# Reading substitutions in a minibinder against a PqqD family chaperone

The target is a PqqD family peptide modification chaperone from a Bacteroidales bacterium.

Target sequence: MSRNTEKINLLNVIPLHDDLVVSSVSVEGNIILSYPRFRNRWMQKYLTPKKKNFYFTVELEKYGTMIWQLIDGQHTVADIMEQMLIEFKDEPQIEDRVLKYIIQLHKDKFIKLYSSIK

Starting binder sequence: MSLREKIERLKEIAQEIYEKALEGDVDEVDELKEEAEELIEEVFERGPSDKTWKVVERVEDVMYEAPFPFQSSKTQEKMRKNVEKIKELDVDEQ

Predicted structure:
């Protein structure tokens, strides 16, 4: 039997902003993310889209803004969850929500995940 | 599914993502995004028309304007406008 129980442990990974994502701050203090369209799809390099809008943007709310700011190459996912739990302890299911949010950011190619051991 | 059926499902998904995001149903939004991503890949493999491309772009906007778990009223308004535009787009695909 392989040692498969240690292959993936999301709590021990260190997220980092993807190099292609540009961020700015809205007047309300929220992070605004911008990045090229279709980078989330492996087929982008095989298509020649005829588009005026090469970027799309998403504004994060205060919750996502804090997570984004904690993603600085110095925090594991567990560290981020701990700080979010302290700040938002009145939010129901905060730990599960933070985890799902980080997974969503990775699936959407806003962040990369690196092992803390390597 | 035919190309036309995939595109109609994408329109439905965009509406459903908007509704579920308003309800705070983050698990359902994630499931809908996964289905939409598979359909979009299949549409791209077929070489979509310009009209179909516009539908896919607006569906993508709705997908990425629903960041789990919290949405601003600005995000909700942007999603609503995109869903309305998707309903108005007519595609002539098989």
């Amino acid at each position: 039997m392989s040692r498969n129980t240690e292959k993936i442990n999301l709590l021990n990974v260190i997220p980092l902003h993807d190099d292609l994502v540009v961020s700015s701050v809205s007047v309300e203090g929220n992070i605004i993310l911008s990045y090229p369209r279709f980078r989330n799809r492996w087929m982008q390099k095989y298509l020649t889209p005829k588009k005026k809008n090469f970027y799309f943007t998403v504004e994060l709310e205060k919750y996502g803004t804090m997570i984004w700011q904690l993603i600085d190459g110095q925090h594991t996912v567990a560290d981020i969850m701990e700080q979010m739990l302290i700040e938002f302890k009145d939010e129901p299911q905060i730990e599960d929500r933070v985890l799902k949010y980080i997974i969503q950011l990775h699936k959407d190619k806003f962040i990369k995940l690196y092992s803390s051991i390597k | 599914m035919s190309l036309r059926e995939k595109i109609e499902r994408l329109k439905e998904i965009a509406q459903e993502i908007y509704e579920k995001a308003l309800e705070g149903d983050v698990d359902e939004v994630d499931e809908l995004k996964e289905e939409a991503e598979e359909l979009i890949e299949e549409v791209f493999e077929r070489g979509p028309s310009d009209k179909t491309w516009k539908v896919v772009e607006r569906v993508e906007d709705v997908m990425y304007e629903a960041p789990f778990p919290f949405q601003s009223s600005k995000t909700q308004e942007k999603m609503r406008k995109n869903v309305e535009k998707i309903k108005e787009l007519d595609v002539d695909e098989q």

All structures and binding outcomes here are computed from modelled interfaces, not measured.

## 1. K54E+E57Y+P67L

The prediction is that K54E+E57Y+P67L greatly strengthens binding. Binder position 57 trades a salt bridge with target K51 for contact with target R37 and N53, including a backbone hydrogen bond to R37. In the binder's loop, L67 grazes target L60, Y101, L105 and F110, which proline did not reach. Position 54 makes no steady contact, so added surface burial at the other two is the likelier cause. This design becomes the incumbent, the base for further substitutions.

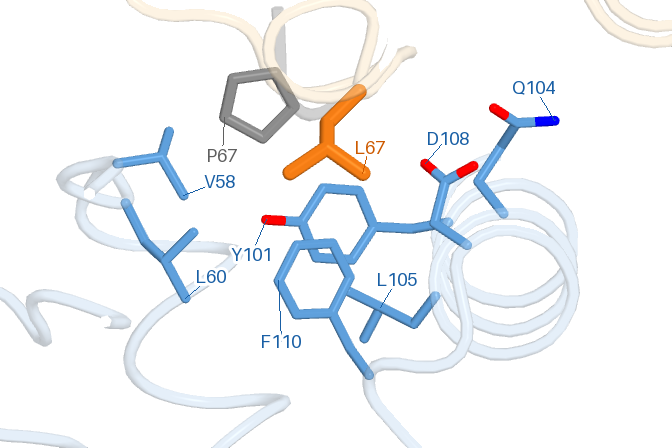
P67L, with the old side chain gray, the new one orange, and target residues including L60, Y101 and F110 blue. The close-ups each come from a single predicted structure, whose polar contacts are dashed; some don't hold up in repeat predictions, and the text doesn't count them.

## 2. D50E+W53K+E60Q

For D50E+W53K+E60Q, predicted binding is up. Binder Q60 replaces a salt bridge to target R37 with a hydrogen bond to its backbone. Binder W53 lay against target F38 and L47, whereas K53 only brushes L47, and position 50 has no steady partner. These contacts do not readily explain the gain. All three substitutions carry forward.

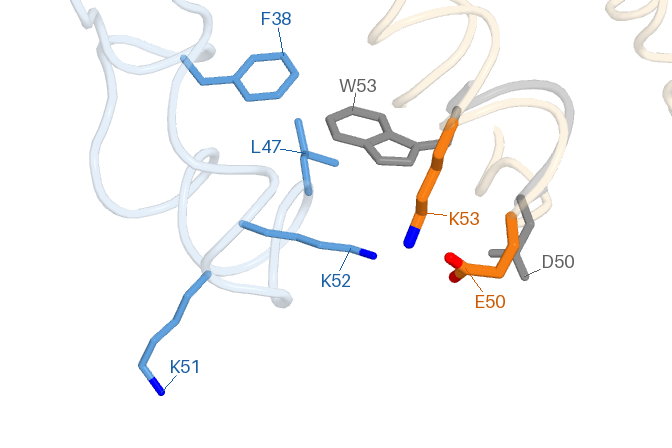
W53K and D50E with target F38, L47, K51 and K52.

## 3. V26A+D30S+D61Y

Due to V26A+D30S+D61Y, the modelled interaction is severely undermined. Removing the binder's aspartates breaks salt bridges from D30 to target K107 and from D61 to target R37, while A26 loses a light touch on target Q104. Lost charge pairing is a plausible cause, though no substitution is isolated. The incumbent stays.

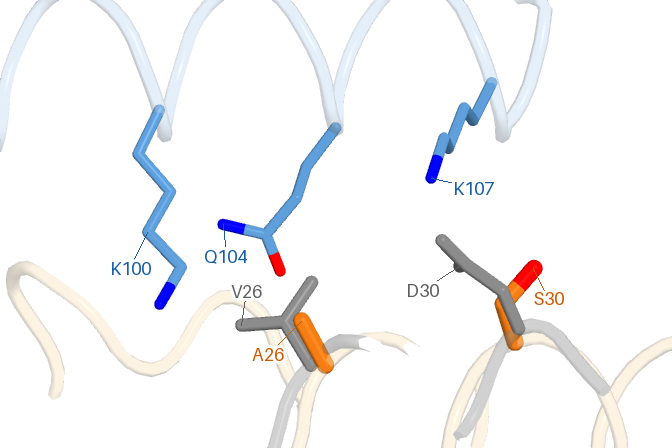
D30S and V26A with target K100, Q104 and K107.

## 4. E65A+Q71P

The E65A+Q71P variant's engagement with the target is expected to fade. Before and after, binder positions 65 and 71 only skim target V58 and E61, respectively. Nearby, binder L67 shifts away from target F110 and binder F70 leaves target I67, perhaps because proline constrains the loop. The design is set aside.

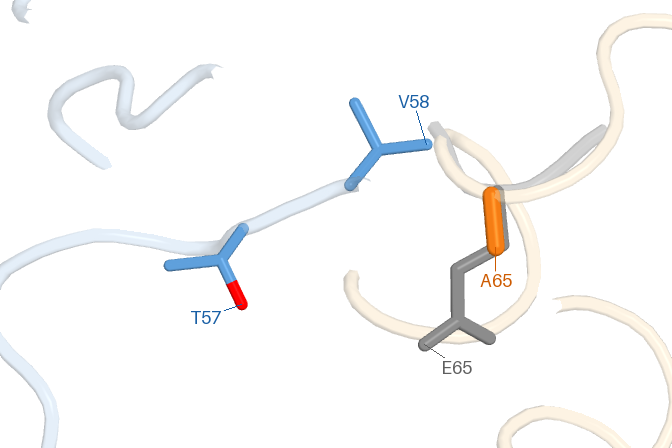
E65A with target T57 and V58.

## 5. E65W+Q71R

With E65W+Q71R, the binder is predicted to hold the target less firmly. Binder W65 settles against target F56 and V58, while R71 finds no steady partner. Binder P69 loses contact with target R97 and K100, suggesting that the new packing comes at the loop's expense. The incumbent stands.

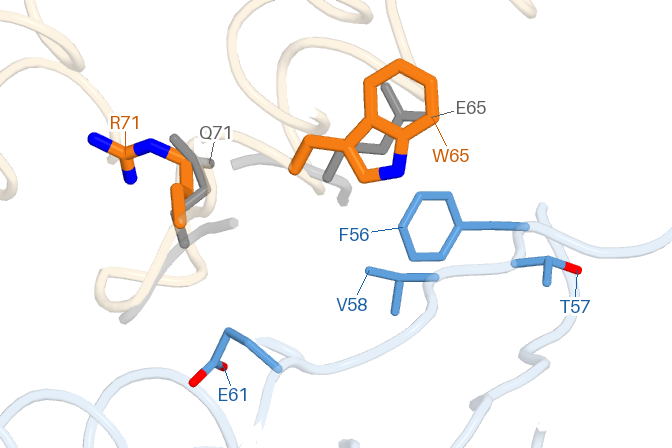
E65W and Q71R with target F56, T57, V58 and E61.

## 6. D30N+F68T

As a variant of the incumbent, D30N+F68T is a stronger predicted binder. Binder N30 gives up the salt bridge to target K107 but stays against it and hydrogen-bonds to target Q104. Binder T68 makes a backbone hydrogen bond to that same glutamine, where phenylalanine simply rested. Binder E34 now pairs with K107, which may compensate for the missing charge. This is the new incumbent.

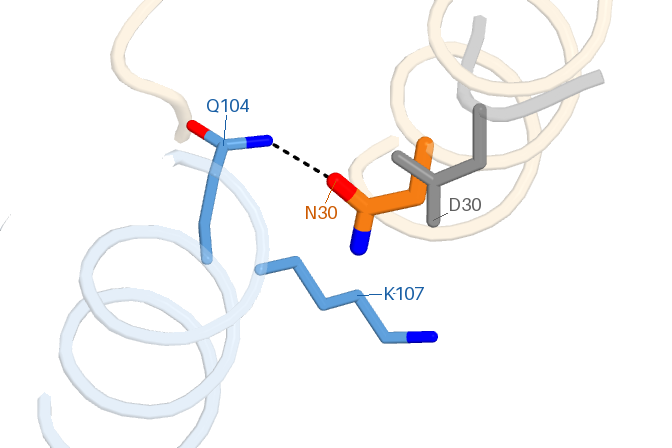
D30N with target Q104 and K107.

## 7. F44A+E65A

The expectation is that F44A+E65A strengthens binding. Binder A44 keeps contact with target L47 but releases target F38, while A65 remains peripheral. Binder I40 now meets F38, binder P48 meets L47, and binder K53 hydrogen-bonds to the backbone of target Y46. Less bulk may let these neighbours settle in. E65A also appeared in the weaker design 4, so its company seems to matter. Both substitutions are kept.

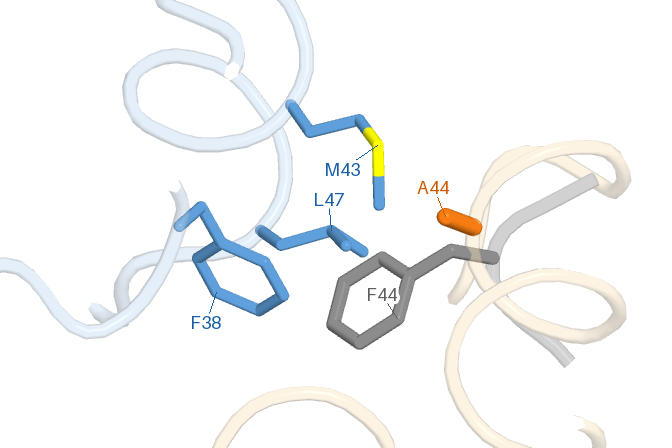
F44A with target F38, M43 and L47.

## 8. L67M+P69N+F70L

The call for L67M+P69N+F70L is that computed binding is sharply down. Binder F70 had filled a largely hydrophobic pocket lined by target Y63, I67, I94, V98 and Y101, whereas L70 makes no steady contact. Binder N69 loses proline's contacts with target R97, K100 and Y101. Binder M67 moves to target D108 and F110, apparently a poor exchange. Nothing carries forward.

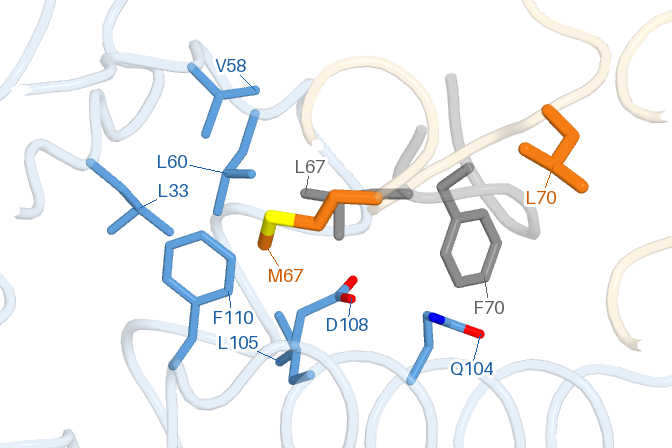
L67M and F70L with target residues including L60, D108 and F110.

## 9. Y64W+F70K

Y64W+F70K leaves the predicted interaction badly undermined. Binder W64 retains target F56 but loses target Y35, and binder K70 abandons the pocket altogether. Burying a charge among hydrophobic side chains is costly, but uncharged leucine also lost this site, so the aromatic ring's shape probably matters too. The incumbent remains.

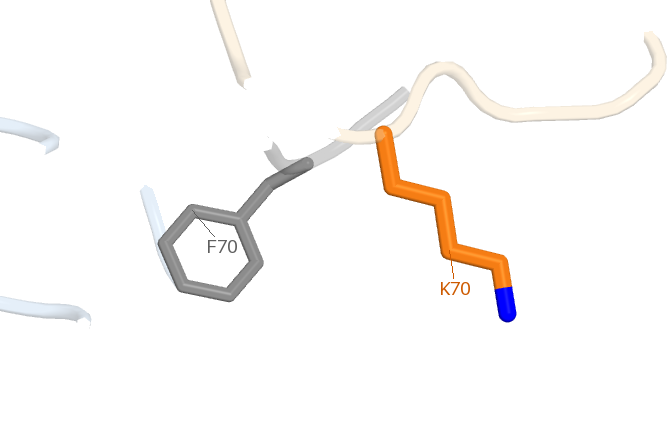
F70K, with the old binder laid onto the new pose and no target residue close enough to draw.

## 10. I40D+K53R+P69V

For I40D+K53R+P69V, modelled engagement fades dramatically. Binder R53 extends its hydrogen bonding along the backbone of target K45, Y46 and T48. However, binder D40 puts a charge where isoleucine covered target F38, and binder V69 has no steady contact. These changes appear to outweigh the added bonds, and the incumbent is retained.

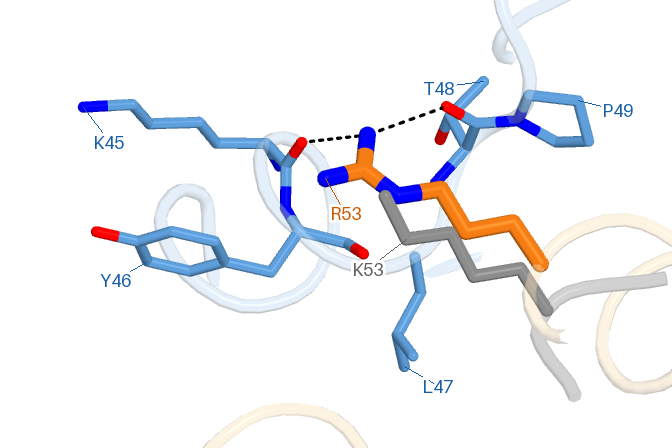
K53R with target K45, Y46, L47, T48 and P49.

## 11. Y57K+L67V

With Y57K+L67V, the binder is expected to hold the target far less firmly. Binder Y57 had hydrogen-bonded to target R37; K57 loses that bonding and sets a positive charge beside the arginine, where repulsion is likely. Binder position 67 also switches from target Y101 to F110, so the blame may be shared. Neither substitution is kept.

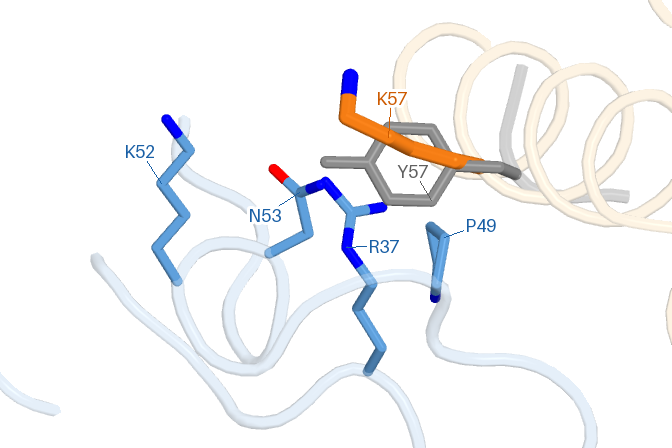
Y57K with target R37, P49, K52 and N53.

## 12. E34S+Q60H+D61S

Relative to the incumbent, E34S+Q60H+D61S is a weaker predicted binder. Binder H60 preserves glutamine's contacts with target R37 and F38. Binder S34 loses the salt bridge to target K107, and binder S61 offers R37 a hydrogen bond in place of a salt bridge. The serines are therefore the likelier culprits. The incumbent stays.

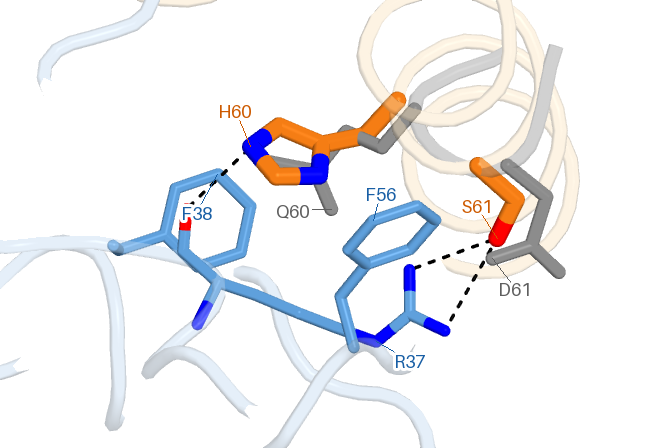
Q60H and D61S with target R37, F38 and F56.

## 13. K33N+I40V+P69L

The prediction is that K33N+I40V+P69L greatly weakens binding. Binder N33 forfeits the salt bridge to target D108, and the shorter V40 scarcely reaches target F38. Binder L69 still touches target R97 and Y101 but loses K100 and the backbone hydrogen bond to R97. Proline may set a loop shape that leucine cannot. The design is dropped.

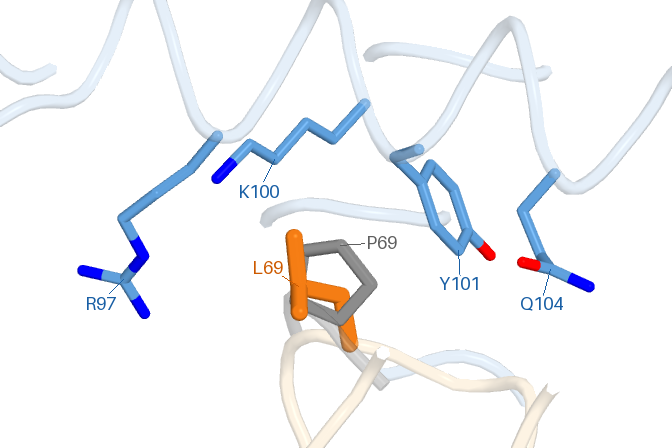
P69L with target R97, K100, Y101 and Q104.

## 14. E50S+P69A+K78H

For E50S+P69A+K78H, computed binding is steeply down. None of the new residues keeps a steady target contact. Binder E50 had hydrogen-bonded to the backbone of target K50, while binder K78 only grazed target T57. Replacing binder P69 again accompanies a large loss, though never in isolation. The incumbent holds.

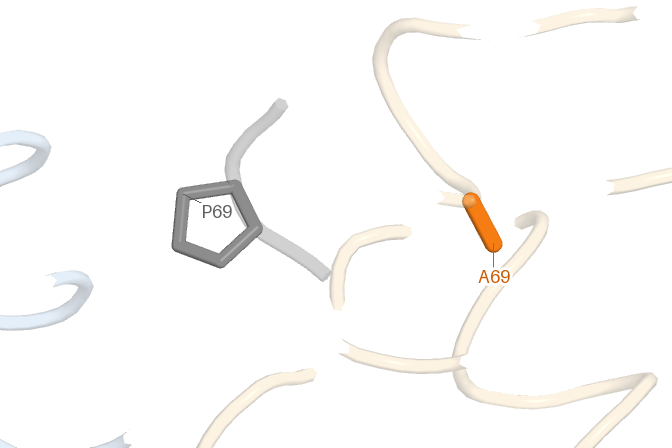
P69A, with the old binder laid onto the new pose and no target residue near enough to show.

## 15. E41L+D61F+S72T

Due to E41L+D61F+S72T, the modelled interaction is heavily undermined. Binder L41 and T72 sit more closely against target M43 and E61, respectively. Binder F61 keeps target F56 but cannot form a salt bridge with target R37, and binder Y57 loses its hydrogen bonds to that arginine too. As in design 3, an aromatic ring seems a poor replacement for this aspartate. The incumbent is unchanged.

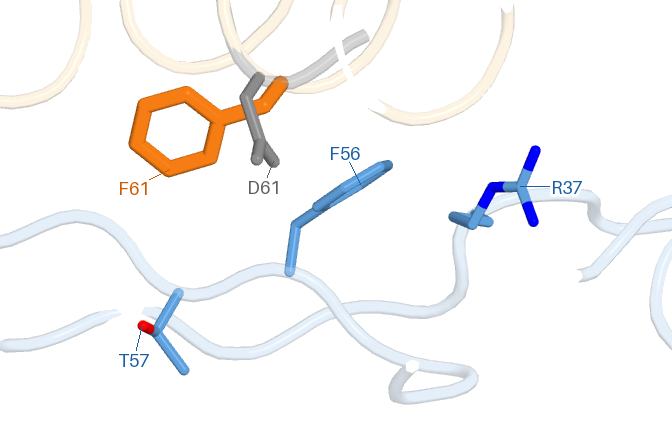
D61F with target R37, F56 and T57.

## 16. E50Y+E54Q+Y57W

The E50Y+E54Q+Y57W variant's engagement is predicted to remain roughly steady. Binder W57 keeps the backbone hydrogen bond to target R37 and bonds to the backbone of target L47, while binder Y50 and Q54 have no steady partners. Position 57 seems to tolerate another large aromatic residue, although gains and losses could be cancelling. The incumbent keeps its place.

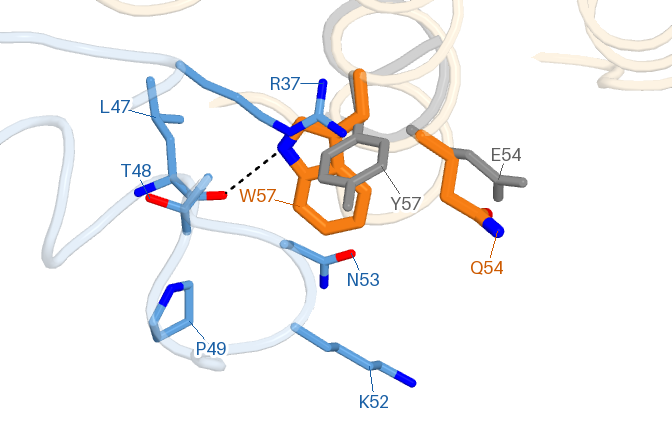
Y57W and E54Q with target residues including R37, L47 and N53.

## 17. V26I+E54D+A66F

With V26I+E54D+A66F, the binder's predicted hold is far looser. Binder F66 spreads across target V58, L60, Y101, L105 and F110, but alanine's backbone hydrogen bond to target Q104 disappears. Binder I26 leaves target K100, binder D54 has no steady contact, and binder E34 loses its bridge to target K107. The ring may fill one site while displacing the binder elsewhere. The design is not adopted.

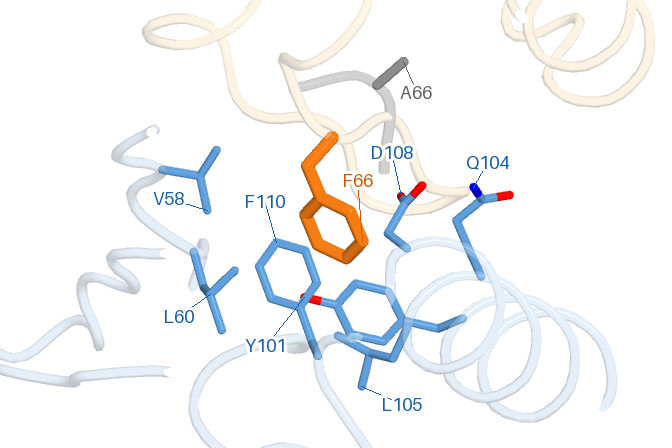
A66F with target residues including V58, Y101, Q104 and F110.

## 18. A44W+Q71K

As a variant of the incumbent, A44W+Q71K is predicted to bind about equally well. Binder W44 contacts target F38, M43, Y46 and L47, but binder P48 and K53 lose their contact with L47. Binder K71 remains marginal beside target E61. Bulk at position 44 seems to replace its neighbours' contacts, consistent with design 7. The incumbent stays.

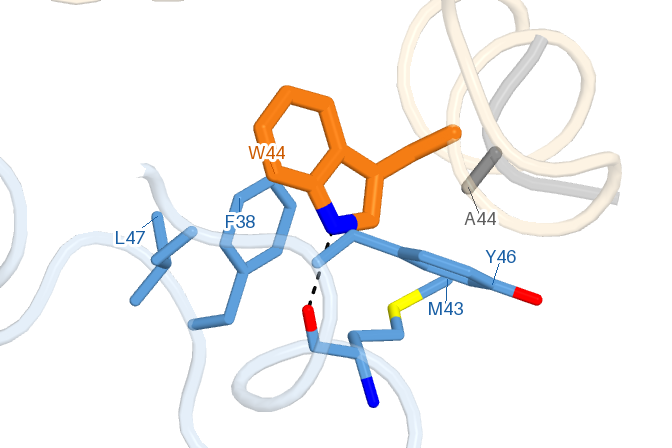
A44W with target F38, M43, Y46 and L47.

## What this target wants from a binder

The best overall is design 7, predicted to bind far better than the start, with a confidently modelled interface. It carries D30N+F44A+D50E+W53K+K54E+E57Y+E60Q+E65A+P67L+F68T.

Final binder sequence: MSLREKIERLKEIAQEIYEKALEGDVDEVNELKEEAEELIEEVAERGPSEKTKEVVYRVQDVMYAALTPFQSSKTQEKMRKNVEKIKELDVDEQ

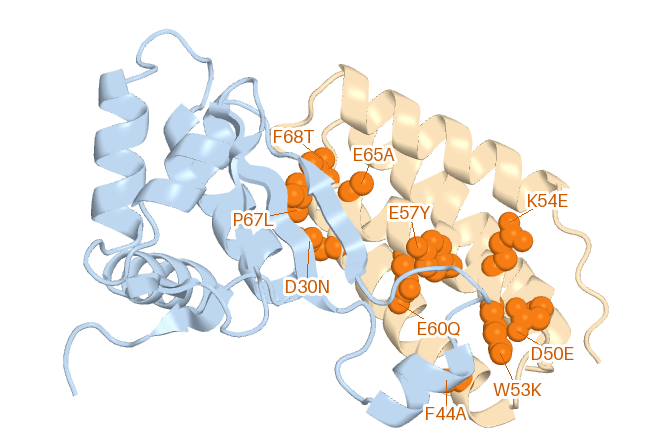
The whole final complex, with the target pale blue, the binder pale orange, and side chains that differ from the start as orange spheres.

Because substitutions come in groups, preferences at single positions are inferences. In the binder's loop, the predictions favor proline at 69 against target R97, K100 and Y101, and phenylalanine at 70 in the adjoining hydrophobic pocket. They also favor hydrogen bonds to target Q104 from binder N30, A66 and T68.

Around target R37, they favor a binder with tyrosine or tryptophan at 57, a hydrogen-bonding residue such as glutamine at 60, and aspartate at 61. Binder K33 and E34 supply complementary charges to target D108 and K107, and hydrophobic I40 covers target F38. Binder position 44 needs no more than alanine.

The predictions argue against replacing binder P69 or F70, placing a positive charge at 57, removing the acid at 61, or adding bulky rings at 65 or 66, where local gains come with losses elsewhere in the interface.